Q: What chemical problem does this site on the SCP domain-containing protein from Bacteroidota pose for a nanobody?

A: Helices carrying both hydrophobic and acidic side chains lie beside strands and loops. A binder has to cover the greasy parts while giving partners to the polar groups it takes away from water. The structures and effects discussed here are all computed, and none has been confirmed by experiment.

Q: These are the sequences, numbered consecutively along each chain rather than by an antibody scheme.

Target: MKLMKALRLLFILPLLLTACKDKEAFVQIKSSENLLYQEIRDYRNSQGLKGSFTHQFILVGEAQIYSYKMANGAVEPGTEGLAEHWLKLNEKWNFYNQAALILKSDLSAPSSVFNRILELPGADSVLLAEVNQCGVGIESDASGMNYVTILLAKADS

Starting nanobody: QVQLQESGGGLVQPGGSLRLSCAASGSTFSIYIMGWYRQAPGKQREQVATITSGGSTLYADSVKGRFTISRDNAKNTVYLQMNSLKPEDTAVYYCNAYRSTPYAIPPTSWGQGTQVTVSS

This is the structural model for those sequences.
Amino acid sequence: MKLMKALRLLFILPLLLTACKDKEAFVQIKSSENLLYQEIRDYRNSQGLKGSFTHQFILVGEAQIYSYKMANGAVEPGTEGLAEHWLKLNEKWNFYNQAALILKSDLSAPSSVFNRILELPGADSVLLAEVNQCGVGIESDASGMNYVTILLAKADS
Amino acid sequence: QVQLQESGGGLVQPGGSLRLSCAASGSTFSIYIMGWYRQAPGKQREQVATITSGGSTLYADSVKGRFTISRDNAKNTVYLQMNSLKPEDTAVYYCNAYRSTPYAIPPTSWGQGTQVTVSS
């Protein structure tokens, strides 16, 4: 009986620590980030993609972190550092069908940002990917330049 | 547009080994990040192993020390050596490939899958 109780306690403790770590994520979705997500969602709907497409807190947090790193010069603007970001994310979460878009621009209005994104080569293949999760992160540098990260992924439930 | 074809799946006893291959065509293999996922009936598709274009590797905890991912850029092929197989390794194994452009990461390409069955 003692061994059975100790074994159950050991299994419970790691699960509780994992849940606490997840709940400590301070993700505040900015109005501009949510509005850009809505532009993407509405575009997908207009192209006939009516399935689940949520603005998912984990992807928002990761997108915000990557945009912050670009804004502060910790990574070069663009996708080069993003592959490592996805690898680390997938150590903990089972996302797949990953797709992404990066924009560096002095535009700030969400509709203007979305229109500029549509001008990027290959934007449609990313925006219309077979995914059900989205995260938008937007950070600014001291010069007023904006760094936009759009992360898209699929997660099975 | 890269095209992927898996091979090497089959039926194996617990403790046995299999080597999966994934042949790529239709694009430059060396720039792709390659990986293996698996999906058992009624379960989530899960990452098994990933290898970057530079050769860095990542493994799921459940397969570390038993599985090895490798690539041969000259043959446009990625491999998954699976040793010490267990019944819980039974799944369809999918190869995937993706790459980045300066401003975009297009969705990953998938193979058709190969069945691995570890009989108890």

How do they meet?

A: The binder's CDR3 makes backbone hydrogen bonds to target T79, A100 and I102. Its CDR2 lies against target L87, and its framework against target Y96. This design is the initial baseline, the best so far, on which each candidate is built and judged.

Q: What does the substitution A104P in the binder's CDR3 do?

A: It is predicted to diminish binding sharply. A104 only grazes target T79, A100, L101 and V126, yet with proline no reliable bound arrangement emerges. Both its neighbours hydrogen-bond to the target's backbone, so the rigid ring probably distorts that pairing.

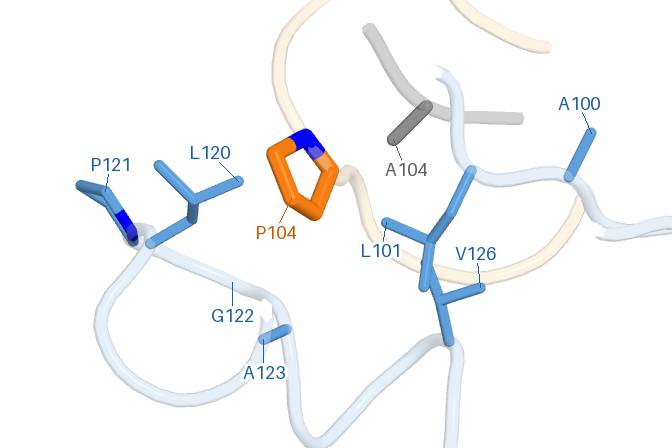
A104P near target A100, L101 and V126, with the old side chain gray, the new one orange and target residues blue. These views use one predicted model apiece and draw its polar contacts as dashes; the text follows the consensus of the predictions, so the two can differ.

Q: And T108N, further along CDR3?

A: This is predicted to boost binding, and it becomes the baseline. Asparagine keeps threonine's contact with target N97 and adds a hydrogen bond to the backbone of Q98, which its amide may be better placed to reach. Binder I105 and P107 also gain contacts with target A99 and V126.

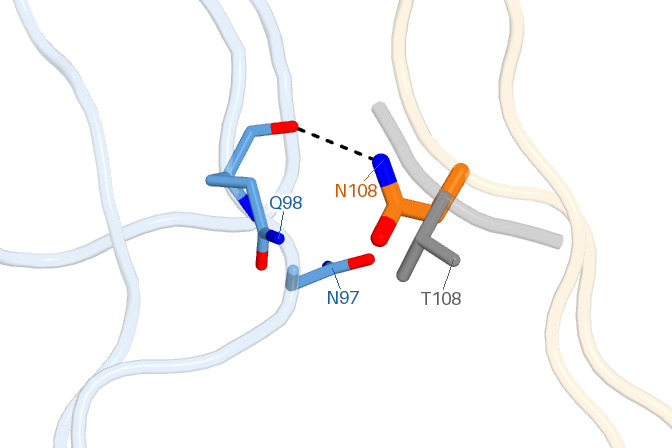
T108N beside target N97 and Q98.

Q: What about N108R at the same position?

A: Arginine is predicted to diminish binding. It hydrogen-bonds to target Q98, but the bond to that residue's backbone goes, along with the N97, A99 and V126 contacts. Binder D61 also comes near the like-charged target E91. The longer side chain may unseat the loop.

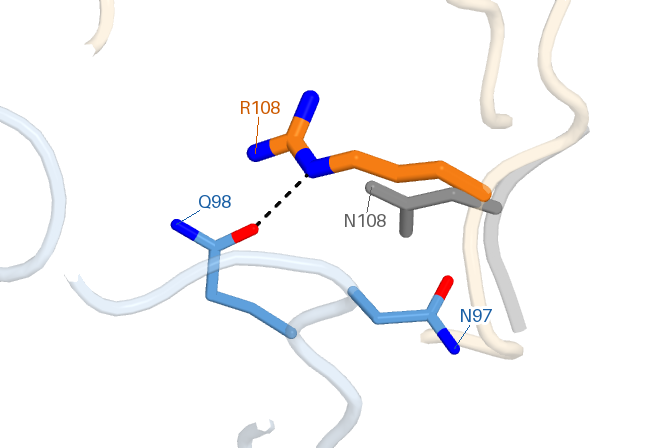
N108R with target N97 and Q98.

Q: How does L58V in CDR2 fare?

A: Predicted binding is essentially unchanged, so leucine stays. Both side chains rest against target L87, and the smaller one appears to be enough.

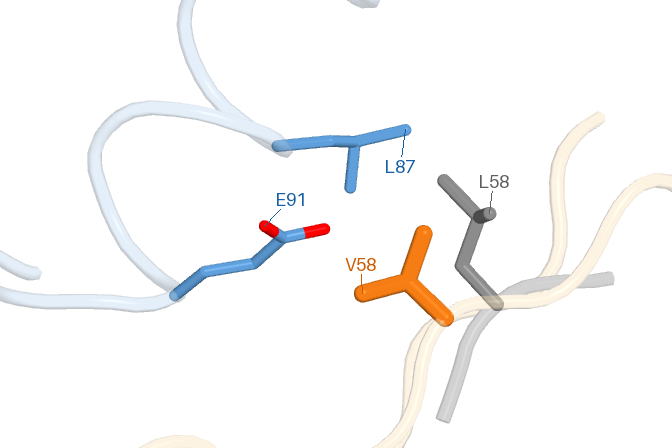
L58V near target L87 and E91.

Q: Back in CDR3, what happens with N108Y?

A: It is predicted to diminish binding greatly. The ring leans on target Q98 without asparagine's backbone hydrogen bond, and the N97, A99 and V126 contacts again disappear. Together with arginine, this suggests that a compact polar residue fits best.

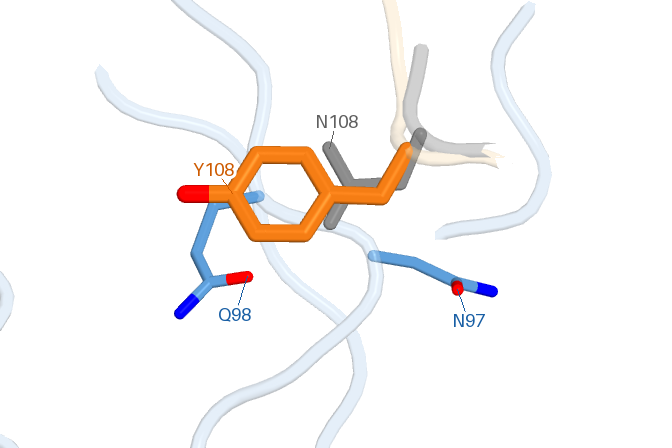
N108Y next to target N97 and Q98.

Q: What comes of Y32I in CDR1?

A: The substitution is predicted to boost binding and joins T108N in the baseline. Tyrosine has no lasting target contact, and isoleucine merely brushes target A83. However, binder I33 now meets target A83 and W86, and binder Y37 hydrogen-bonds to the backbone of target F95, while a few contacts elsewhere lapse. Removing the ring may let CDR1 settle against the helix.

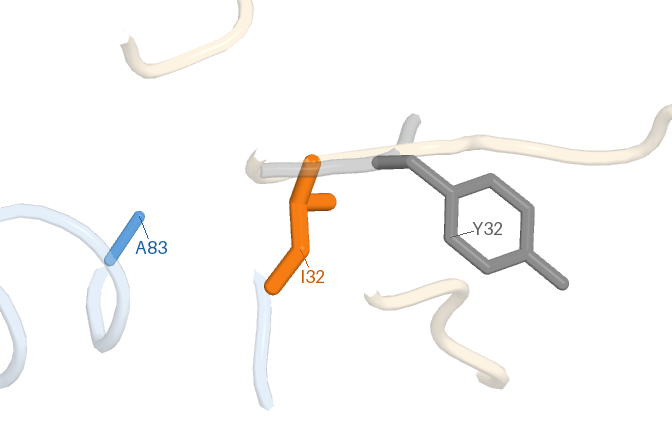
Y32I near target A83, with the old binder overlaid on the new pose.

Q: What is the effect of P102K in CDR3?

A: It leaves predicted binding about level and is not kept. Lysine makes the same hydrogen bonds to target T79 as proline. They come from the binder's main chain, which probably explains why such different side chains serve equally.

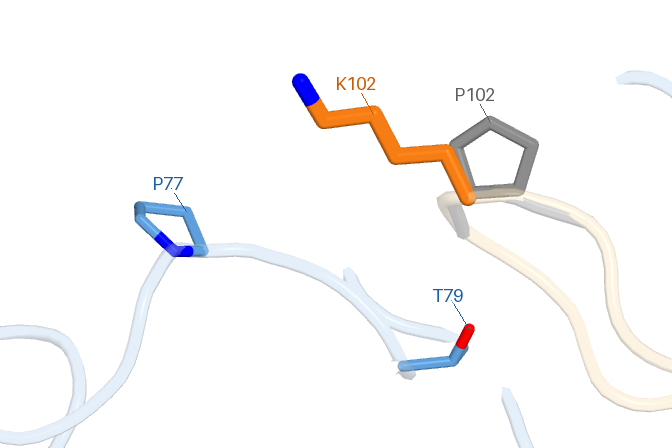
P102K beside target P77 and T79.

Q: Suppose I105V and P107L are made together in CDR3?

A: The pair is predicted to diminish binding severely. Valine keeps the backbone bond to target A100 but no longer reaches L82. Leucine holds only target A129, where proline also touches A99 and S125. Both lose packing, so neither can be singled out.

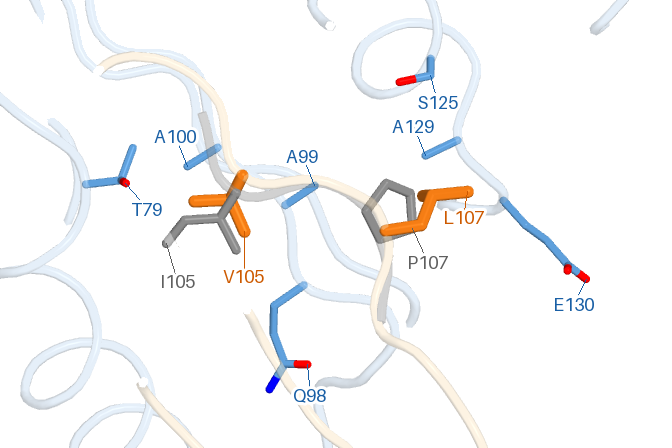
I105V and P107L among target residues including T79, A99, A100, S125 and A129.

Q: How about I32M with I33A in CDR1?

A: Together they are predicted to diminish binding by a wide margin. Neither new residue touches the target consistently, and binder Y37 loses target F95 and Y96. Alanine looks too small to cover target A83 and W86 as I33 does, though methionine may share the blame.

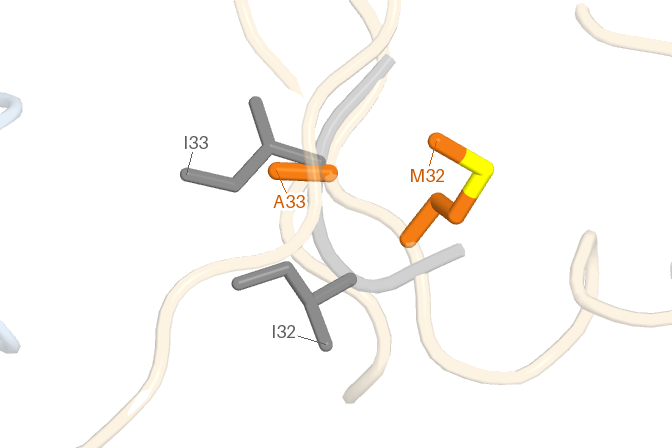
I32M and I33A, with the old binder overlaid on the new pose and no target residue near enough to draw.

Q: Does I105L alone change anything in CDR3?

A: It is predicted to diminish binding steeply. Leucine keeps the contact and backbone bond with target A100 but loses T79 and L82. Since the two residues are isomers, the fit seems to depend on shape, with isoleucine offering both early branching and reach.

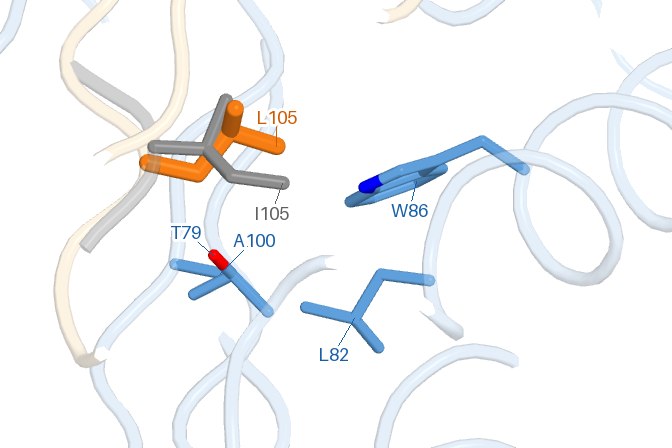
I105L with target T79, L82, W86 and A100.

Q: And I33N by itself in CDR1?

A: That is predicted to diminish binding. Isoleucine lies against target A83 and W86, whereas asparagine just skims A83. New hydrogen bonds elsewhere do not compensate. A polar amide is presumably a poor cover for a methyl group and an indole ring.

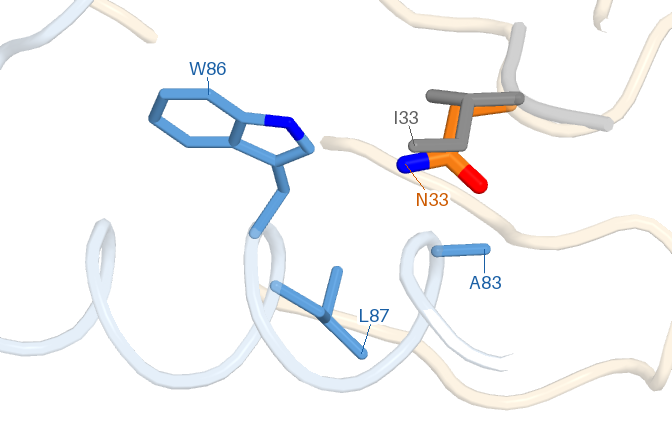
I33N near target A83, W86 and L87.

Q: What does Y98W in the binder's CDR3 do?

A: Tryptophan is predicted to diminish binding. Like tyrosine, it touches target Q98 and hydrogen-bonds to its backbone, but the contact with target W86 is gone. The larger ring may be unable to lie against both.

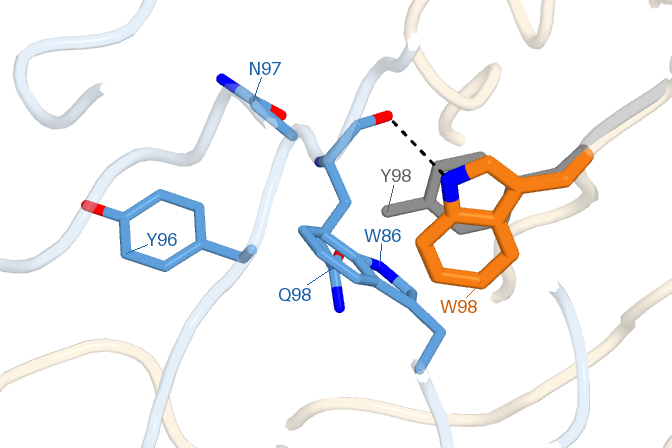
Y98W with target W86, Y96, N97 and Q98.

Q: What if I32K in CDR1 is combined with N108R in CDR3?

A: This candidate is predicted to diminish binding. K32 trades a slight touch on target A83 for a salt bridge with E80. R108 hydrogen-bonds to the backbone of target F95 and Y96, where asparagine has only faint contacts in this baseline. Meanwhile binder Q47 loses its bonds to target N90 and W93. Arginine also scores against binding in its earlier prediction, so lysine's own effect is unclear.

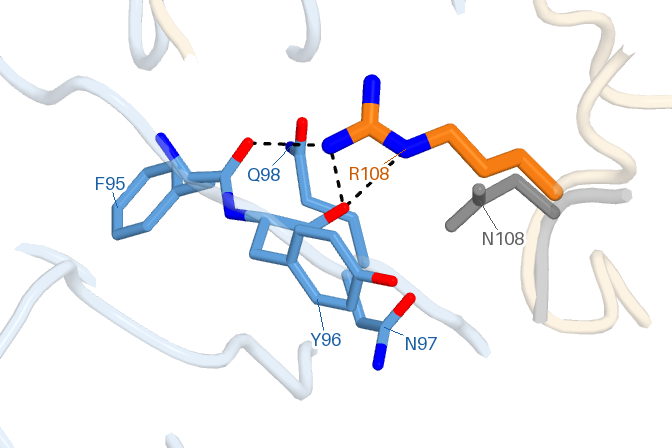
N108R beside target F95, Y96, N97 and Q98.

Q: How do T52M in CDR2 and Y98S in CDR3 fare together?

A: They are predicted to diminish binding heavily. Methionine adds target E84 to threonine's contacts with A83 and L87, but serine gives up tyrosine's hold on target W86 and Q98. The missing ring is the likelier cause, although the two effects are not separated.

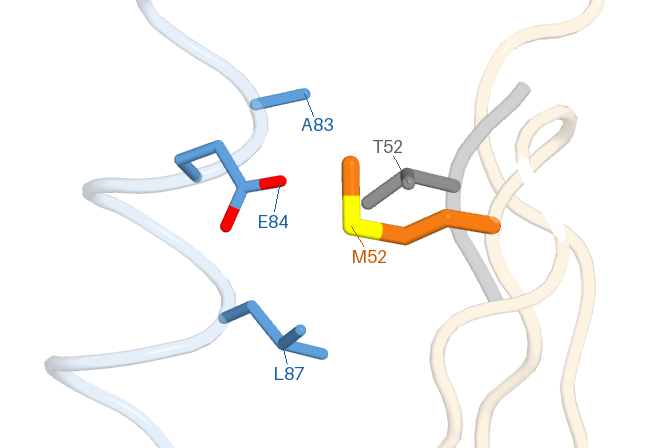
T52M with target A83, E84 and L87.

Q: What about Y103V in CDR3?

A: Predicted binding hardly moves, and tyrosine stays. Valine loses the packing against target G78 and I102 but preserves the backbone hydrogen bond with I102. The main chain appears to matter more here than the ring.

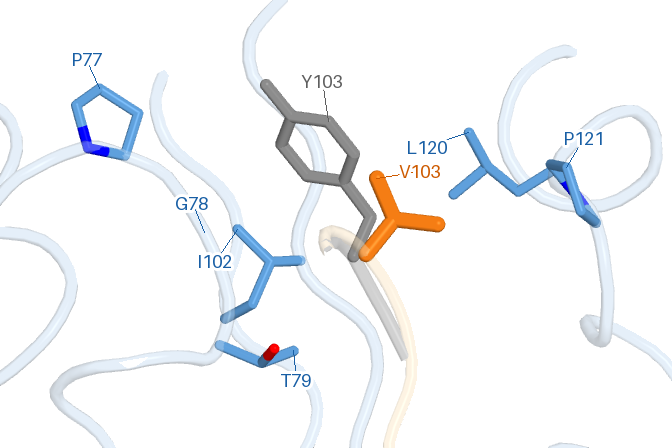
Y103V near target G78, T79, I102 and L120.

Q: What happens when P102K is paired with P106L in CDR3?

A: The pair is predicted to boost binding, and both enter the baseline. K102 keeps the backbone bonds to target T79. P106 only grazes target Q98, A99, S125 and V126, whereas leucine settles against G122, whose lack of a side chain may leave room for it. Binder N108 gains a bond from its backbone to target N97, though some packing elsewhere is lost. Since P102K alone is neutral, P106L probably drives the gain, by itself or with lysine's help.

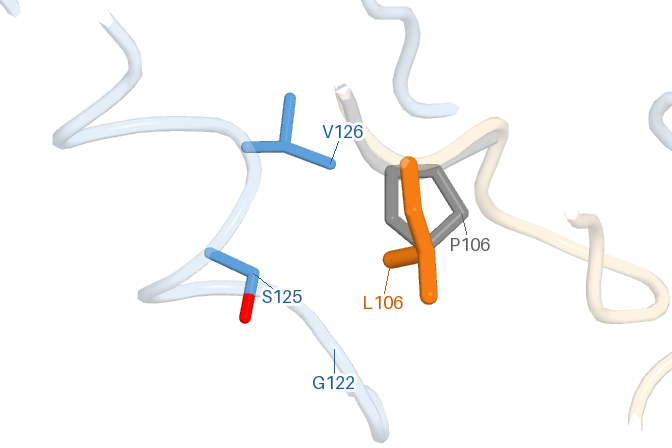
P106L beside target G122, S125 and V126.

Q: And S56G in CDR2 with Y98R in CDR3?

A: These are predicted to diminish binding. Glycine lacks the hydroxyl that lets serine hydrogen-bond to target E84. Arginine still touches target W86 and Q98, but bonds to Q98 without tyrosine's link to its backbone. Either change could be responsible.

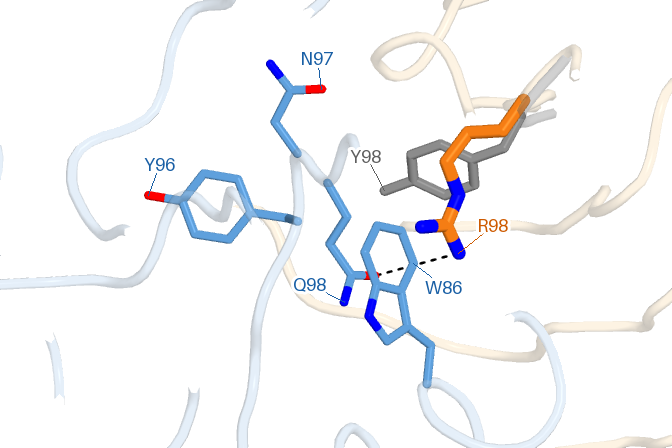
Y98R with target W86, Y96, N97 and Q98.

Q: Which design is best overall?

A: The one carrying Y32I, P102K, P106L and T108N. It is predicted to bind far better than the starting nanobody, and its interface is modelled with confidence.

Its sequence: QVQLQESGGGLVQPGGSLRLSCAASGSTFSIIIMGWYRQAPGKQREQVATITSGGSTLYADSVKGRFTISRDNAKNTVYLQMNSLKPEDTAVYYCNAYRSTKYAILPNSWGQGTQVTVSS

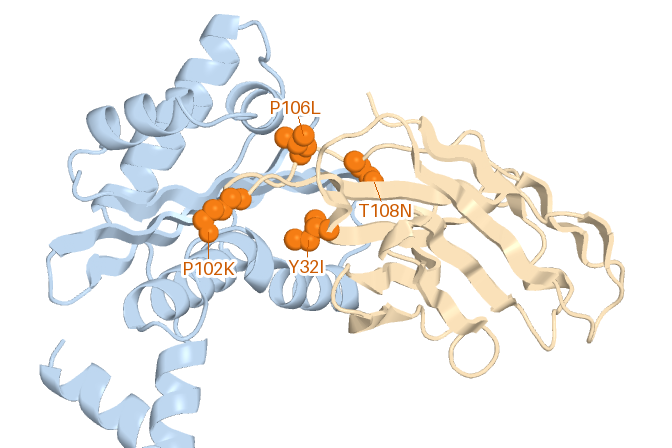
The final complex, with the target pale blue, the binder pale orange and the side chains that differ from the start as orange spheres.

Q: So what does this target want from a binder?

A: The predictions favor a CDR3 whose backbone pairs with target T79, A100 and I102. Binder positions 102 and 103 tolerate the swaps tried, while 104 does far better as alanine than as proline. Isoleucine is preferred at 105, against target T79, L82 and A100. Beside it, they favor leucine at 106, seen with K102, the existing proline at 107, and a small amide at 108 near target N97.

On the helix, they favor hydrophobic I33 against target W86, isoleucine over tyrosine at binder 32, and binder Y98 spanning target W86 and Q98. Binder S56 supplies a hydroxyl to target E84, though its value is not isolated.

They weigh against bulk at 108, a polar residue at 33, tryptophan at 98 and even leucine at 105. Adding a salt bridge or hydrogen bond is no guarantee of better predicted binding when established contacts are lost.